The target is a nuclear transport factor 2 family protein from Actinomycetes.

Target sequence: MDTIPTPIKNFLDAVNRHDPDALSALTADATVDDWGKKLTGITEITAWSNKEFAGSNPTLTITDVKNDGDASQGGSVTITGDWQSDWANGPSAFTFTLDGDKISSMTIRKG

Starting nanobody sequence: EVQLVESGGGVVQPGGSLRLSCAASGFLFRRFAMHWVRQAPGKGPEWVSSIDNFGDTTLYADSVKGRFTISRDNSKNTLYLQMNSLRPEDTALYYCARTKSPYDDSLYDLDGIDYSSQGTLVTVSS

The predicted pose of the binder on its target:
Amino acid sequence: MDTIPTPIKNFLDAVNRHDPDALSALTADATVDDWGKKLTGITEITAWSNKEFAGSNPTLTITDVKNDGDASQGGSVTITGDWQSDWANGPSAFTFTLDGDKISSMTIRKG
Amino acid sequence: EVQLVESGGGVVQPGGSLRLSCAASGFLFRRFAMHWVRQAPGKGPEWVSSIDNFGDTTLYADSVKGRFTISRDNSKNTLYLQMNSLRPEDTALYYCARTKSPYDDSLYDLDGIDYSSQGTLVTVSS
């Protein structure tokens, strides 16, 4: 299991704490792809997150971390874990890219 | 409360066309593979078609290939079945269905059907 880059670890810890400021870890023009639902920018992502993501009482238990290159240098990090929430429970995969110390994209699929 | 509501059935002549719709609510539709199943009078359920959550992979029973097209619009939470070149043997009650879990990879496993409502009747007769 590879090392989790610090911005991503801090983000996921904030999500697990149900922190209302968790999305501050994202760039202003970040993108989210949640099983094909594509969101751009903090306004869209916040609305989605309040309903389906951070606002859905989640608990993510990480089971695997895989780097594909360096996430801050054009690569990505995929984090697989068990997701428990108000909407759905099961293995989930989160693929991140970084822009500096902030998350520029997050893609969510089944794990 | 998961809900699936079918519509679009009716009476048509052989060679005709119908488009079935299935409106979904109460679950994250975009995460689930979806199916069309039909049941002719006096017969057991028959799998017709399946579509993955993205709409990228579609499967058809041999009896409907080339005549039926499954599709979905995840922004409208709606599943479709376009039925062309209809035959009397297509007469049946048509259901849309989803699997028990978004994590189930089977696209043709009727044992995994979680929810089915009233269905919509298609009658093909001369």
């Amino acid at each position: 299991m590879d090392t989790i880059p610090t911005p991503i670890k801090n983000f996921l810890d904030a999500v697990n704490r149900h922190d209302p400021d968790a999305l501050s870890a994202l760039t202003a023009d970040a993108t989210v792809d949640d099983w094909g639902k594509k969101l751009t920018g903090i306004t869209e992502i916040t609305a989605w997150s309040n309903k389906e993501f951070a606002g859905s009482n989640p608990t993510l238990t990480i089971t695997d971390v895989k780097n594909d290159g360096d996430a801050s240098q054009g690569g990505s990090v995929t984090i697989t874990g068990d997701w428990q929430s108000d909407w759905a429970n099961g293995p989930s995969a989160f693929t991140f890219t970084l822009d500096g110390d902030k998350i520029s994209s997050m893609t969510i699929r089944k794990g | 409360e998961v809900q699936l509501v079918e519509s679009g059935g009716g009476v048509v002549q052989p060679g005709g066309s119908l488009r079935l719709s299935c409106a979904a609510s109460g679950f994250l539709f975009r995460r689930f593979a979806m199916h069309w199943v039909r049941q002719a009078p006096g017969k057991g359920p028959e799998w017709v078609s399946s579509i993955d959550n993205f709409g990228d992979t579609t499967l058809y029973a041999d009896s409907v290939k080339g005549r039926f097209t499954i599709s979905r619009d995840n922004s409208k939470n709606t599943l479709y079945l376009q039925m062309n070149s209809l035959r009397p043997e297509d007469t049946a009650l048509y259901y849309c269905a989803r699997t028990k879990s978004p994590y189930d990879d089977s696209l043709y496993d009727l044992d995994g059907i979680d929810y089915s409502s009233q269905g919509t009747l298609v009658t093909v007769s001369s």

Every structure here comes from a model, and every effect on binding is computed from those structures rather than measured.

## Trial 1: positions 30 and 112

Numbering each chain sequentially, we begin with two nanobody edits, arginine 30 to tyrosine in the first binding loop and glycine 112 to aspartate in the third. The pair scores above the start and becomes the incumbent, our best design so far.

Arg30 forms salt bridges with the target's Asp34 and Glu52, but also sits near its positively charged Lys37. Tyr30 hydrogen-bonds to the same acids and rests against them, Trp35 and Lys37, plausibly removing a repulsion while keeping polar partners. Elsewhere, binder Asn53 gains a hydrogen bond to the backbone of target Trp35. Position 112 makes no lasting contact either way, though we cannot separate the two edits' effects.

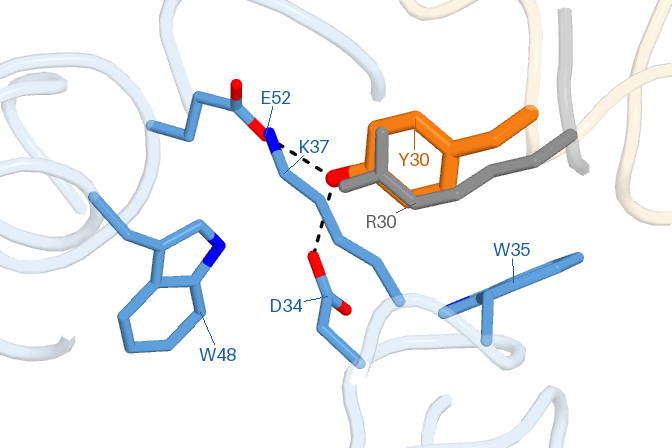
Arginine 30 to tyrosine, with the old side chain gray, the new one orange, and target Asp34, Trp35, Lys37 and Glu52 blue. In every panel, a dashed line is a polar contact in that particular model; a bond that most other predictions lack is treated as absent in the text.

## Trial 2: position 30

Now take tyrosine 30 to lysine. Predicted affinity falls sharply, and Tyr30 stays. The model cannot place this variant with confidence, so we have no new contacts to read. Lysine gives up the ring and returns a positive charge to the neighborhood of target Lys37, which may outweigh any attraction to the nearby acids.

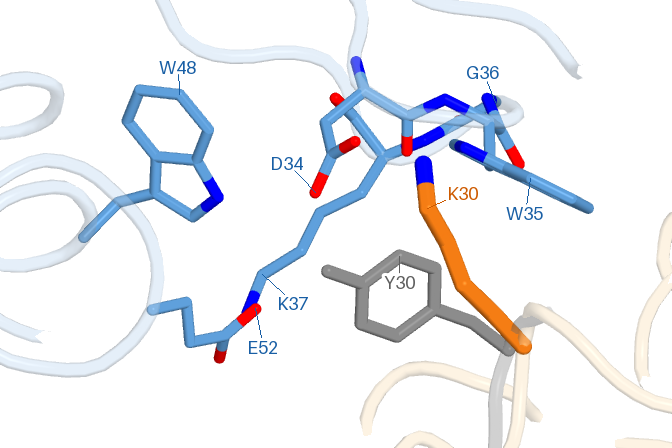
Tyrosine 30 to lysine, laid onto the earlier design's pose, with target Asp34, Trp35, Lys37 and Glu52.

## Trial 3: position 103

In the third loop, we change tyrosine 103 to proline. This ranks far worse than the incumbent. Tyr103 lies against the target's Trp35, Lys110 and the strand from Asn89 to Pro91. The variant has no reliable pose, but we can infer that proline is too compact to cover that surface, and its constrained backbone may also bend the loop.

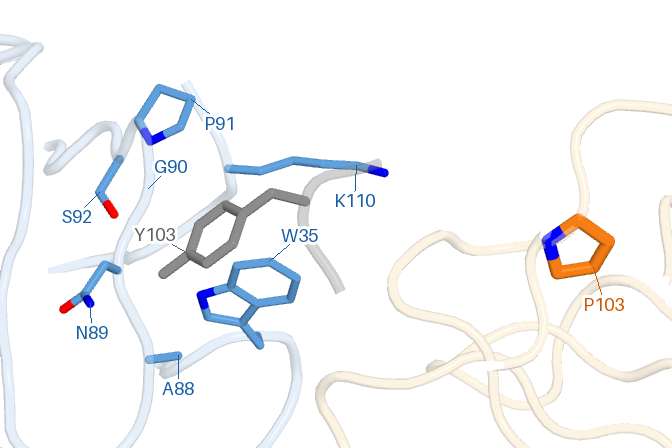
Tyrosine 103 to proline, superimposed on the earlier design's pose, with target Trp35, Ala88 through Ser92, and Lys110.

## Trial 4: position 105

Two residues along, aspartate 105 to glutamine is predicted to impair binding, so we keep the aspartate. Asp105 makes a salt bridge with Lys110, on a target strand, whereas Gln105 only grazes that lysine and target Trp35. Glutamine is polar but neutral, and the lost charge pairing is the likely cost.

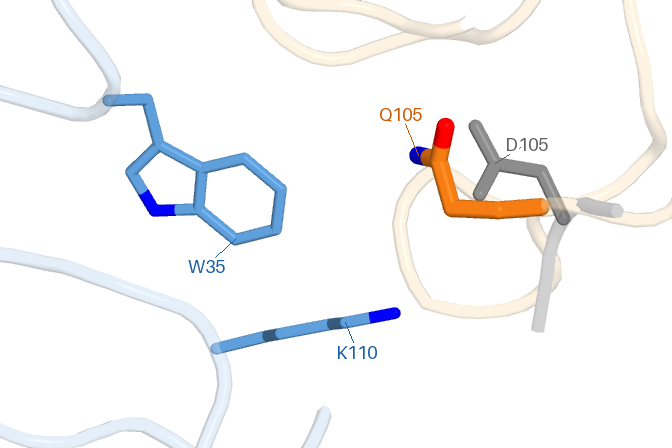
Aspartate 105 to glutamine, beside target Trp35 and Lys110.

## Trial 5: position 103

What about tyrosine 103 to glycine? It scores far below the incumbent. Without a side chain, this position loses its contact with the target's Asn89, Gly90 and Pro91, and scarcely reaches Trp35 and Lys110. Glycine loosens a backbone where proline stiffens it, so their similar outcomes point toward what both lack, the large aromatic ring.

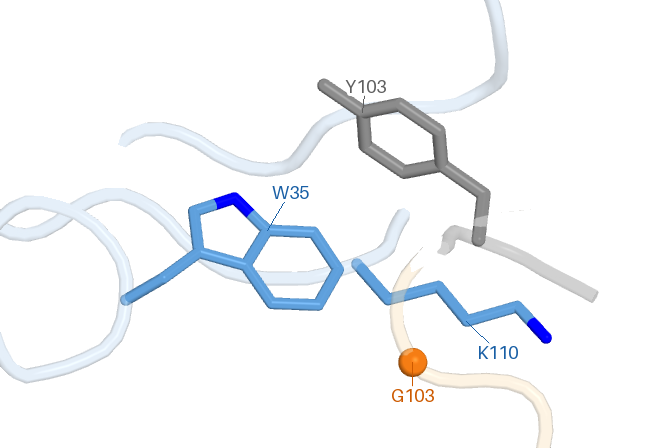
Tyrosine 103 to glycine, with the old binder laid onto the new pose, near target Trp35 and Lys110.

## Trial 6: position 104

Next comes aspartate 104 to serine. The edit is predicted to be tolerated, ranking about level with the incumbent, and is not carried forward. Asp104 has no consistent partner on the target, while Ser104 makes a backbone hydrogen bond to target Lys110. Notice that an added bond need not move the ranking, perhaps because it only replaces a bond to water.

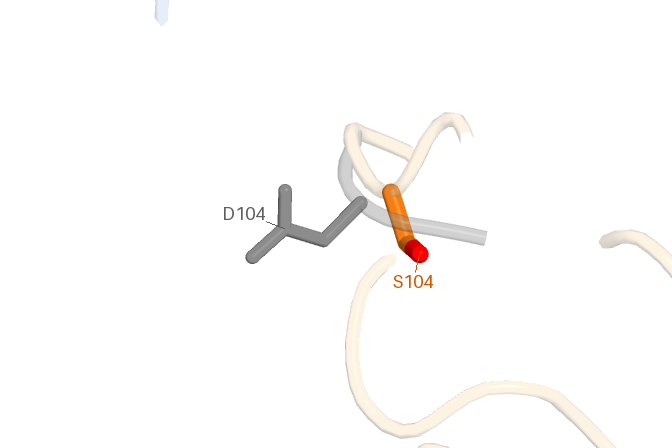
Aspartate 104 to serine, with no target residue near enough to be drawn.

## Trial 7: positions 26 and 54

Here we combine glycine 26 to arginine in the first loop with phenylalanine 54 to tyrosine in the second. The variant ranks worse, and neither edit is kept.

Position 26 only brushes target Trp87, before and after. Phe54 sits against the target's Trp35, Gly36 and Arg109, and of these Tyr54 retains only Trp35. The added hydroxyl may shift the ring, but losing a flexible glycine could matter too, and this pair cannot tell us which.

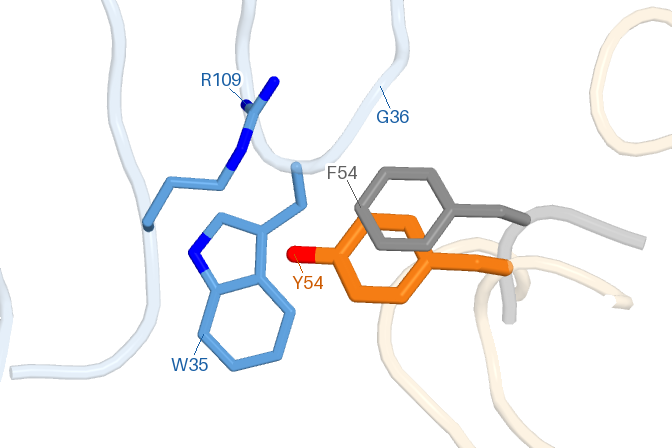
Phenylalanine 54 to tyrosine, with target Trp35, Gly36 and Arg109.

## Trial 8: position 103

With tyrosine 103 to phenylalanine, predicted affinity falls, though less than with proline or glycine, and Tyr103 remains. Phe103 touches the same target residues as the tyrosine: Trp35, Asn89, Gly90, Pro91 and Lys110. That supports the idea that the ring does much of the work. The hydroxyl seems to add something, but these contacts do not show what.

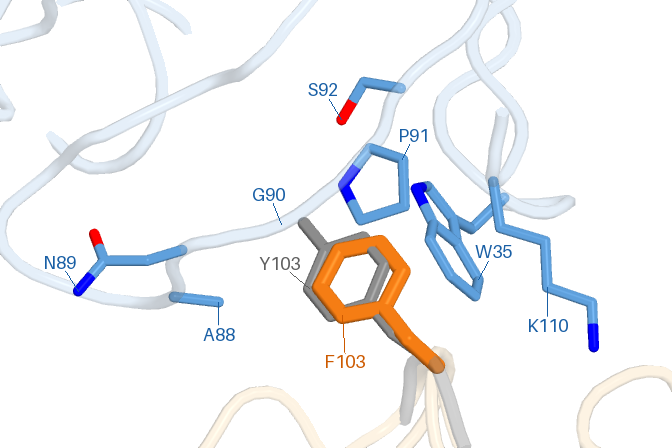
Tyrosine 103 to phenylalanine, among target Trp35, Ala88 through Ser92, and Lys110.

## Trial 9: position 105

Changing aspartate 105 to asparagine is predicted to be damaging, and the incumbent stands. The salt bridge to target Lys110 disappears, and Asn105 finds no stable contact in its place. Asparagine is nearly the same size and shape as aspartate, so this is a cleaner comparison than glutamine. Together, the two amides suggest that the negative charge is what counts.

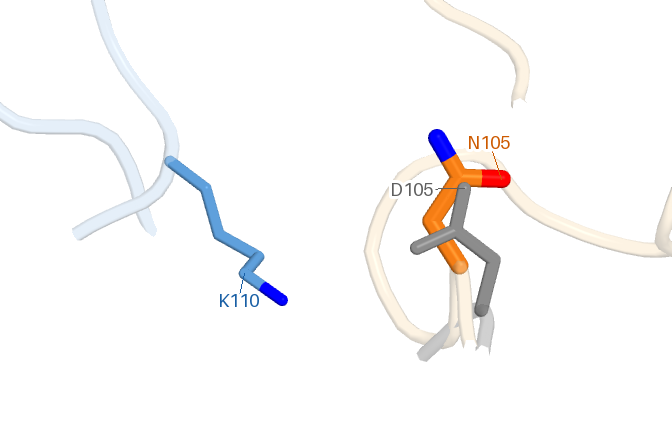
Aspartate 105 to asparagine, next to target Lys110.

## Trial 10: positions 31 and 102

Now we pair arginine 31 to tyrosine in the first loop with proline 102 to tryptophan in the third. The result scores far below the incumbent, and both edits are dropped.

Arg31 and Pro102 both lean on target Trp35, and Arg31 also forms a salt bridge with target Asp34. The variant yields no dependable pose. Two bulky rings might crowd Trp35, but we cannot assign the loss to either from this trial.

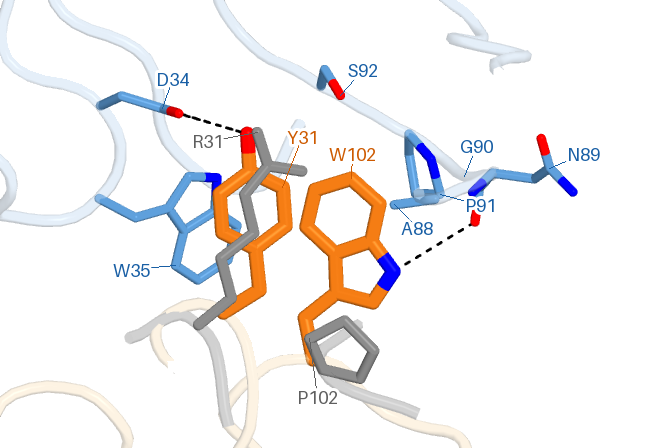
Arginine 31 to tyrosine and proline 102 to tryptophan, with target Asp34, Trp35 and Ala88 through Ser92.

## Trial 11: position 28

In the first loop, leucine 28 to phenylalanine ranks far worse, so the leucine stays. In the incumbent, Leu28 nestles against Glu52, on a target helix, and Trp87, on a target loop. With phenylalanine, the binder's placement becomes uncertain. Both side chains are hydrophobic, so the trouble may lie in fitting a larger, flat ring into that space.

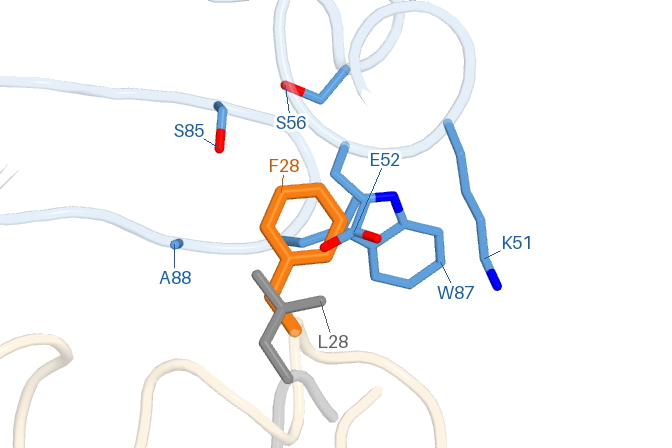
Leucine 28 to phenylalanine, with target residues including Lys51, Glu52 and Trp87.

## Trial 12: position 31

Consider arginine 31 to leucine. This edit is predicted to improve binding, and the variant becomes the incumbent. Leu31 keeps the contact with target Trp35 and gives up the salt bridge to target Asp34.

How can that help? An exposed salt bridge is often worth little once we pay for stripping water from the charges and holding a long side chain still. Leucine offers the tryptophan a nonpolar surface, probably at a lower price.

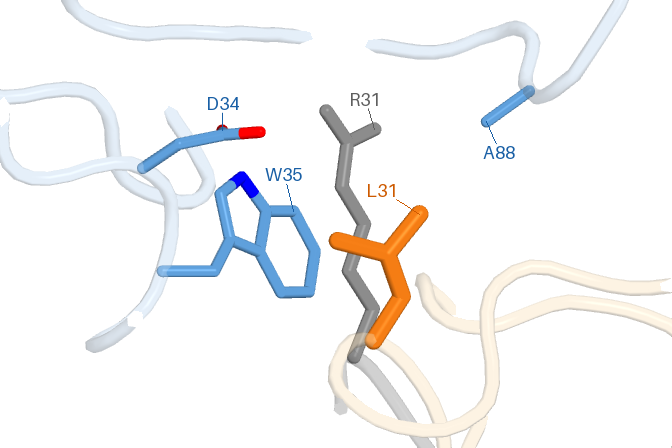
Arginine 31 to leucine, near target Asp34, Trp35 and Ala88.

## Trial 13: position 53

With Leu31 in place, we turn to the second loop and change asparagine 53 to glycine. Predicted affinity falls steeply, and Asn53 is retained. This residue has been hydrogen-bonded to the backbone of target Trp35 since the first trial. The variant has no trustworthy pose to inspect, but removing the side chain could sacrifice that bond and leave the loop more mobile.

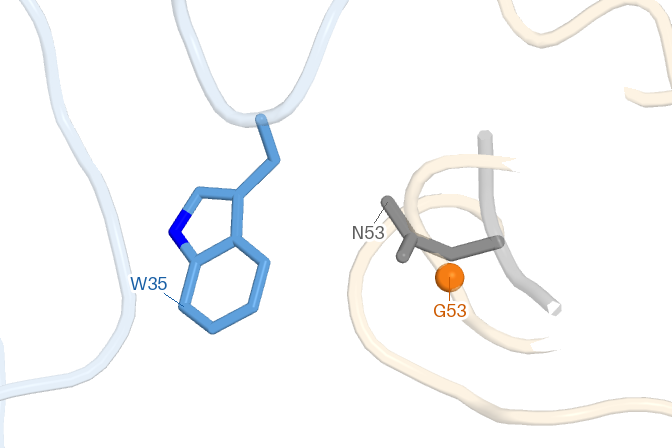
Asparagine 53 to glycine, beside target Trp35.

## Trial 14: position 102

Here is proline 102 to tryptophan on its own. It is predicted to be severely damaging and is set aside. Pro102 sits against target Trp35, and with tryptophan in its place the model settles on no clear arrangement. Excess bulk or a lost backbone constraint could be responsible. This edit might therefore account for the loss in trial 10, although the effect of Tyr31 there stays unknown.

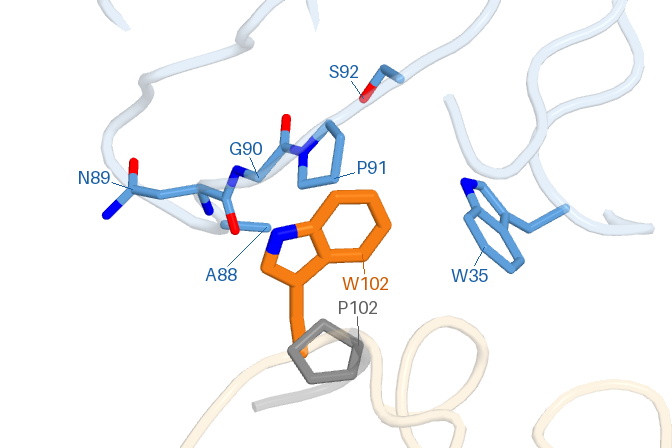
Proline 102 to tryptophan, with target Trp35 and Ala88 through Ser92.

## Trial 15: position 31

Back in the first loop, leucine 31 to methionine is predicted to be advantageous, and we carry it forward in the new incumbent. Both residues touch target Trp35, so the contacts alone do not explain the gain. Methionine is unbranched and flexible, with a polarizable sulfur that often sits well against aromatic rings, and it may simply fit the tryptophan more closely.

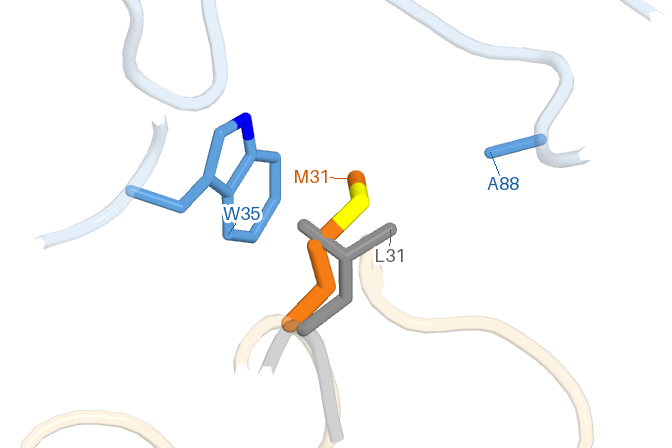
Leucine 31 to methionine, near target Trp35 and Ala88.

## Trial 16: position 102

On the Met31 design, we try proline 102 to isoleucine. It ranks far worse, and the proline stays. Ile102 still meets target Trp35, and binder Tyr103 even gains a hydrogen bond to the backbone of target Pro91, so the contacts leave this loss unexplained. Since tryptophan and isoleucine both fare poorly, a reasonable inference is that proline holds the third loop in a useful shape.

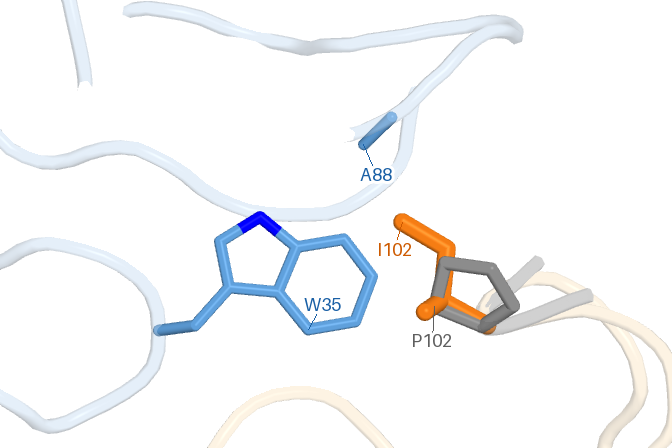
Proline 102 to isoleucine, with target Trp35 and Ala88.

## Trial 17: position 28

Now take leucine 28 to isoleucine. The variant scores far below the incumbent and is not kept. Leu28 fits against target Glu52 and Trp87, whereas the isoleucine complex is too uncertain to interpret. These side chains are isomers, so size cannot be the whole story here. Isoleucine branches closer to the backbone, which may disturb either the fit or the loop.

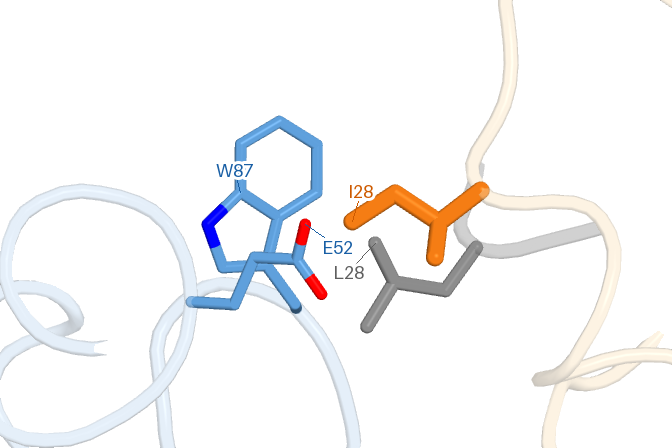
Leucine 28 to isoleucine, beside target Glu52 and Trp87.

## Trial 18: position 28

We revisit leucine 28 to phenylalanine, now with methionine rather than arginine at binder position 31. It is predicted to impair binding greatly, and the incumbent holds. Once more the model gives no convincing pose to compare with leucine's fit against target Glu52 and Trp87. The apparent preference for leucine's shape survives the change three residues away.

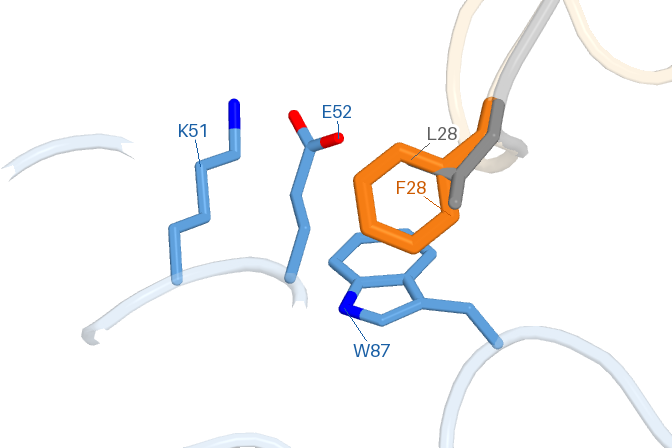
Leucine 28 to phenylalanine, laid onto the earlier design's pose, with target Lys51, Glu52 and Trp87.

## What this target wants

The best design overall comes from trial 15, and it ranks far better than the start, with a confidently predicted interface. It carries arginine 30 to tyrosine, arginine 31 to methionine and glycine 112 to aspartate.

Final sequence: EVQLVESGGGVVQPGGSLRLSCAASGFLFYMFAMHWVRQAPGKGPEWVSSIDNFGDTTLYADSVKGRFTISRDNSKNTLYLQMNSLRPEDTALYYCARTKSPYDDSLYDLDDIDYSSQGTLVTVSS

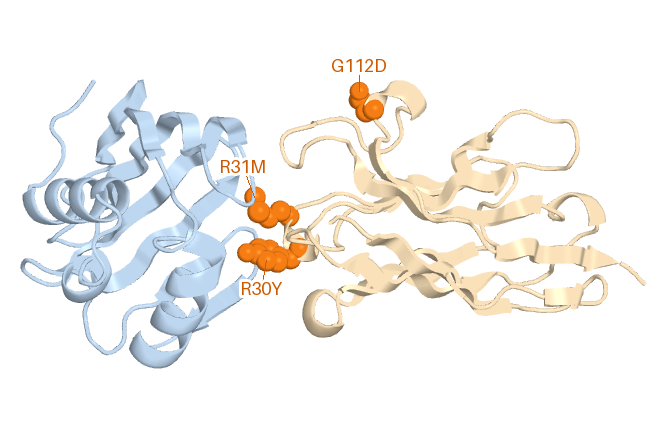
The whole final complex, with the target pale blue, the binder pale orange, and the side chains that differ from the start as orange spheres.

The predictions favor a binder that surrounds the target's Trp35 with all three loops. In the first loop, they favor tyrosine at 30, which hydrogen-bonds to target Asp34 and Glu52 without bringing a positive charge near Lys37. Its gain comes paired with Asp112, whose own contribution is untested. At 31 they favor a flexible nonpolar side chain, methionine over leucine over arginine, and at 28 they favor leucine against target Glu52 and Trp87.

In the second loop, the preferred design keeps Asn53 bonded to the backbone of target Trp35. It also keeps Phe54 against target Trp35, Gly36 and Arg109, though our evidence there is only a paired edit. In the third loop, the predictions favor proline at 102, a negative charge at 105 for target Lys110, and tyrosine at 103. That tyrosine covers target Asn89 through Pro91 and, in the final model, hydrogen-bonds to target Ser92. Binder position 104 accepts serine with little change.

The predictions argue against lysine at 30, neutral amides at 105, glycine at 53 and, at 103, losing the hydroxyl or especially the ring. They also warn us against treating hydrophobic residues as interchangeable: every replacement tried for Leu28 or Pro102 carries a large predicted cost, which suggests that this target asks for a particular shape at those positions.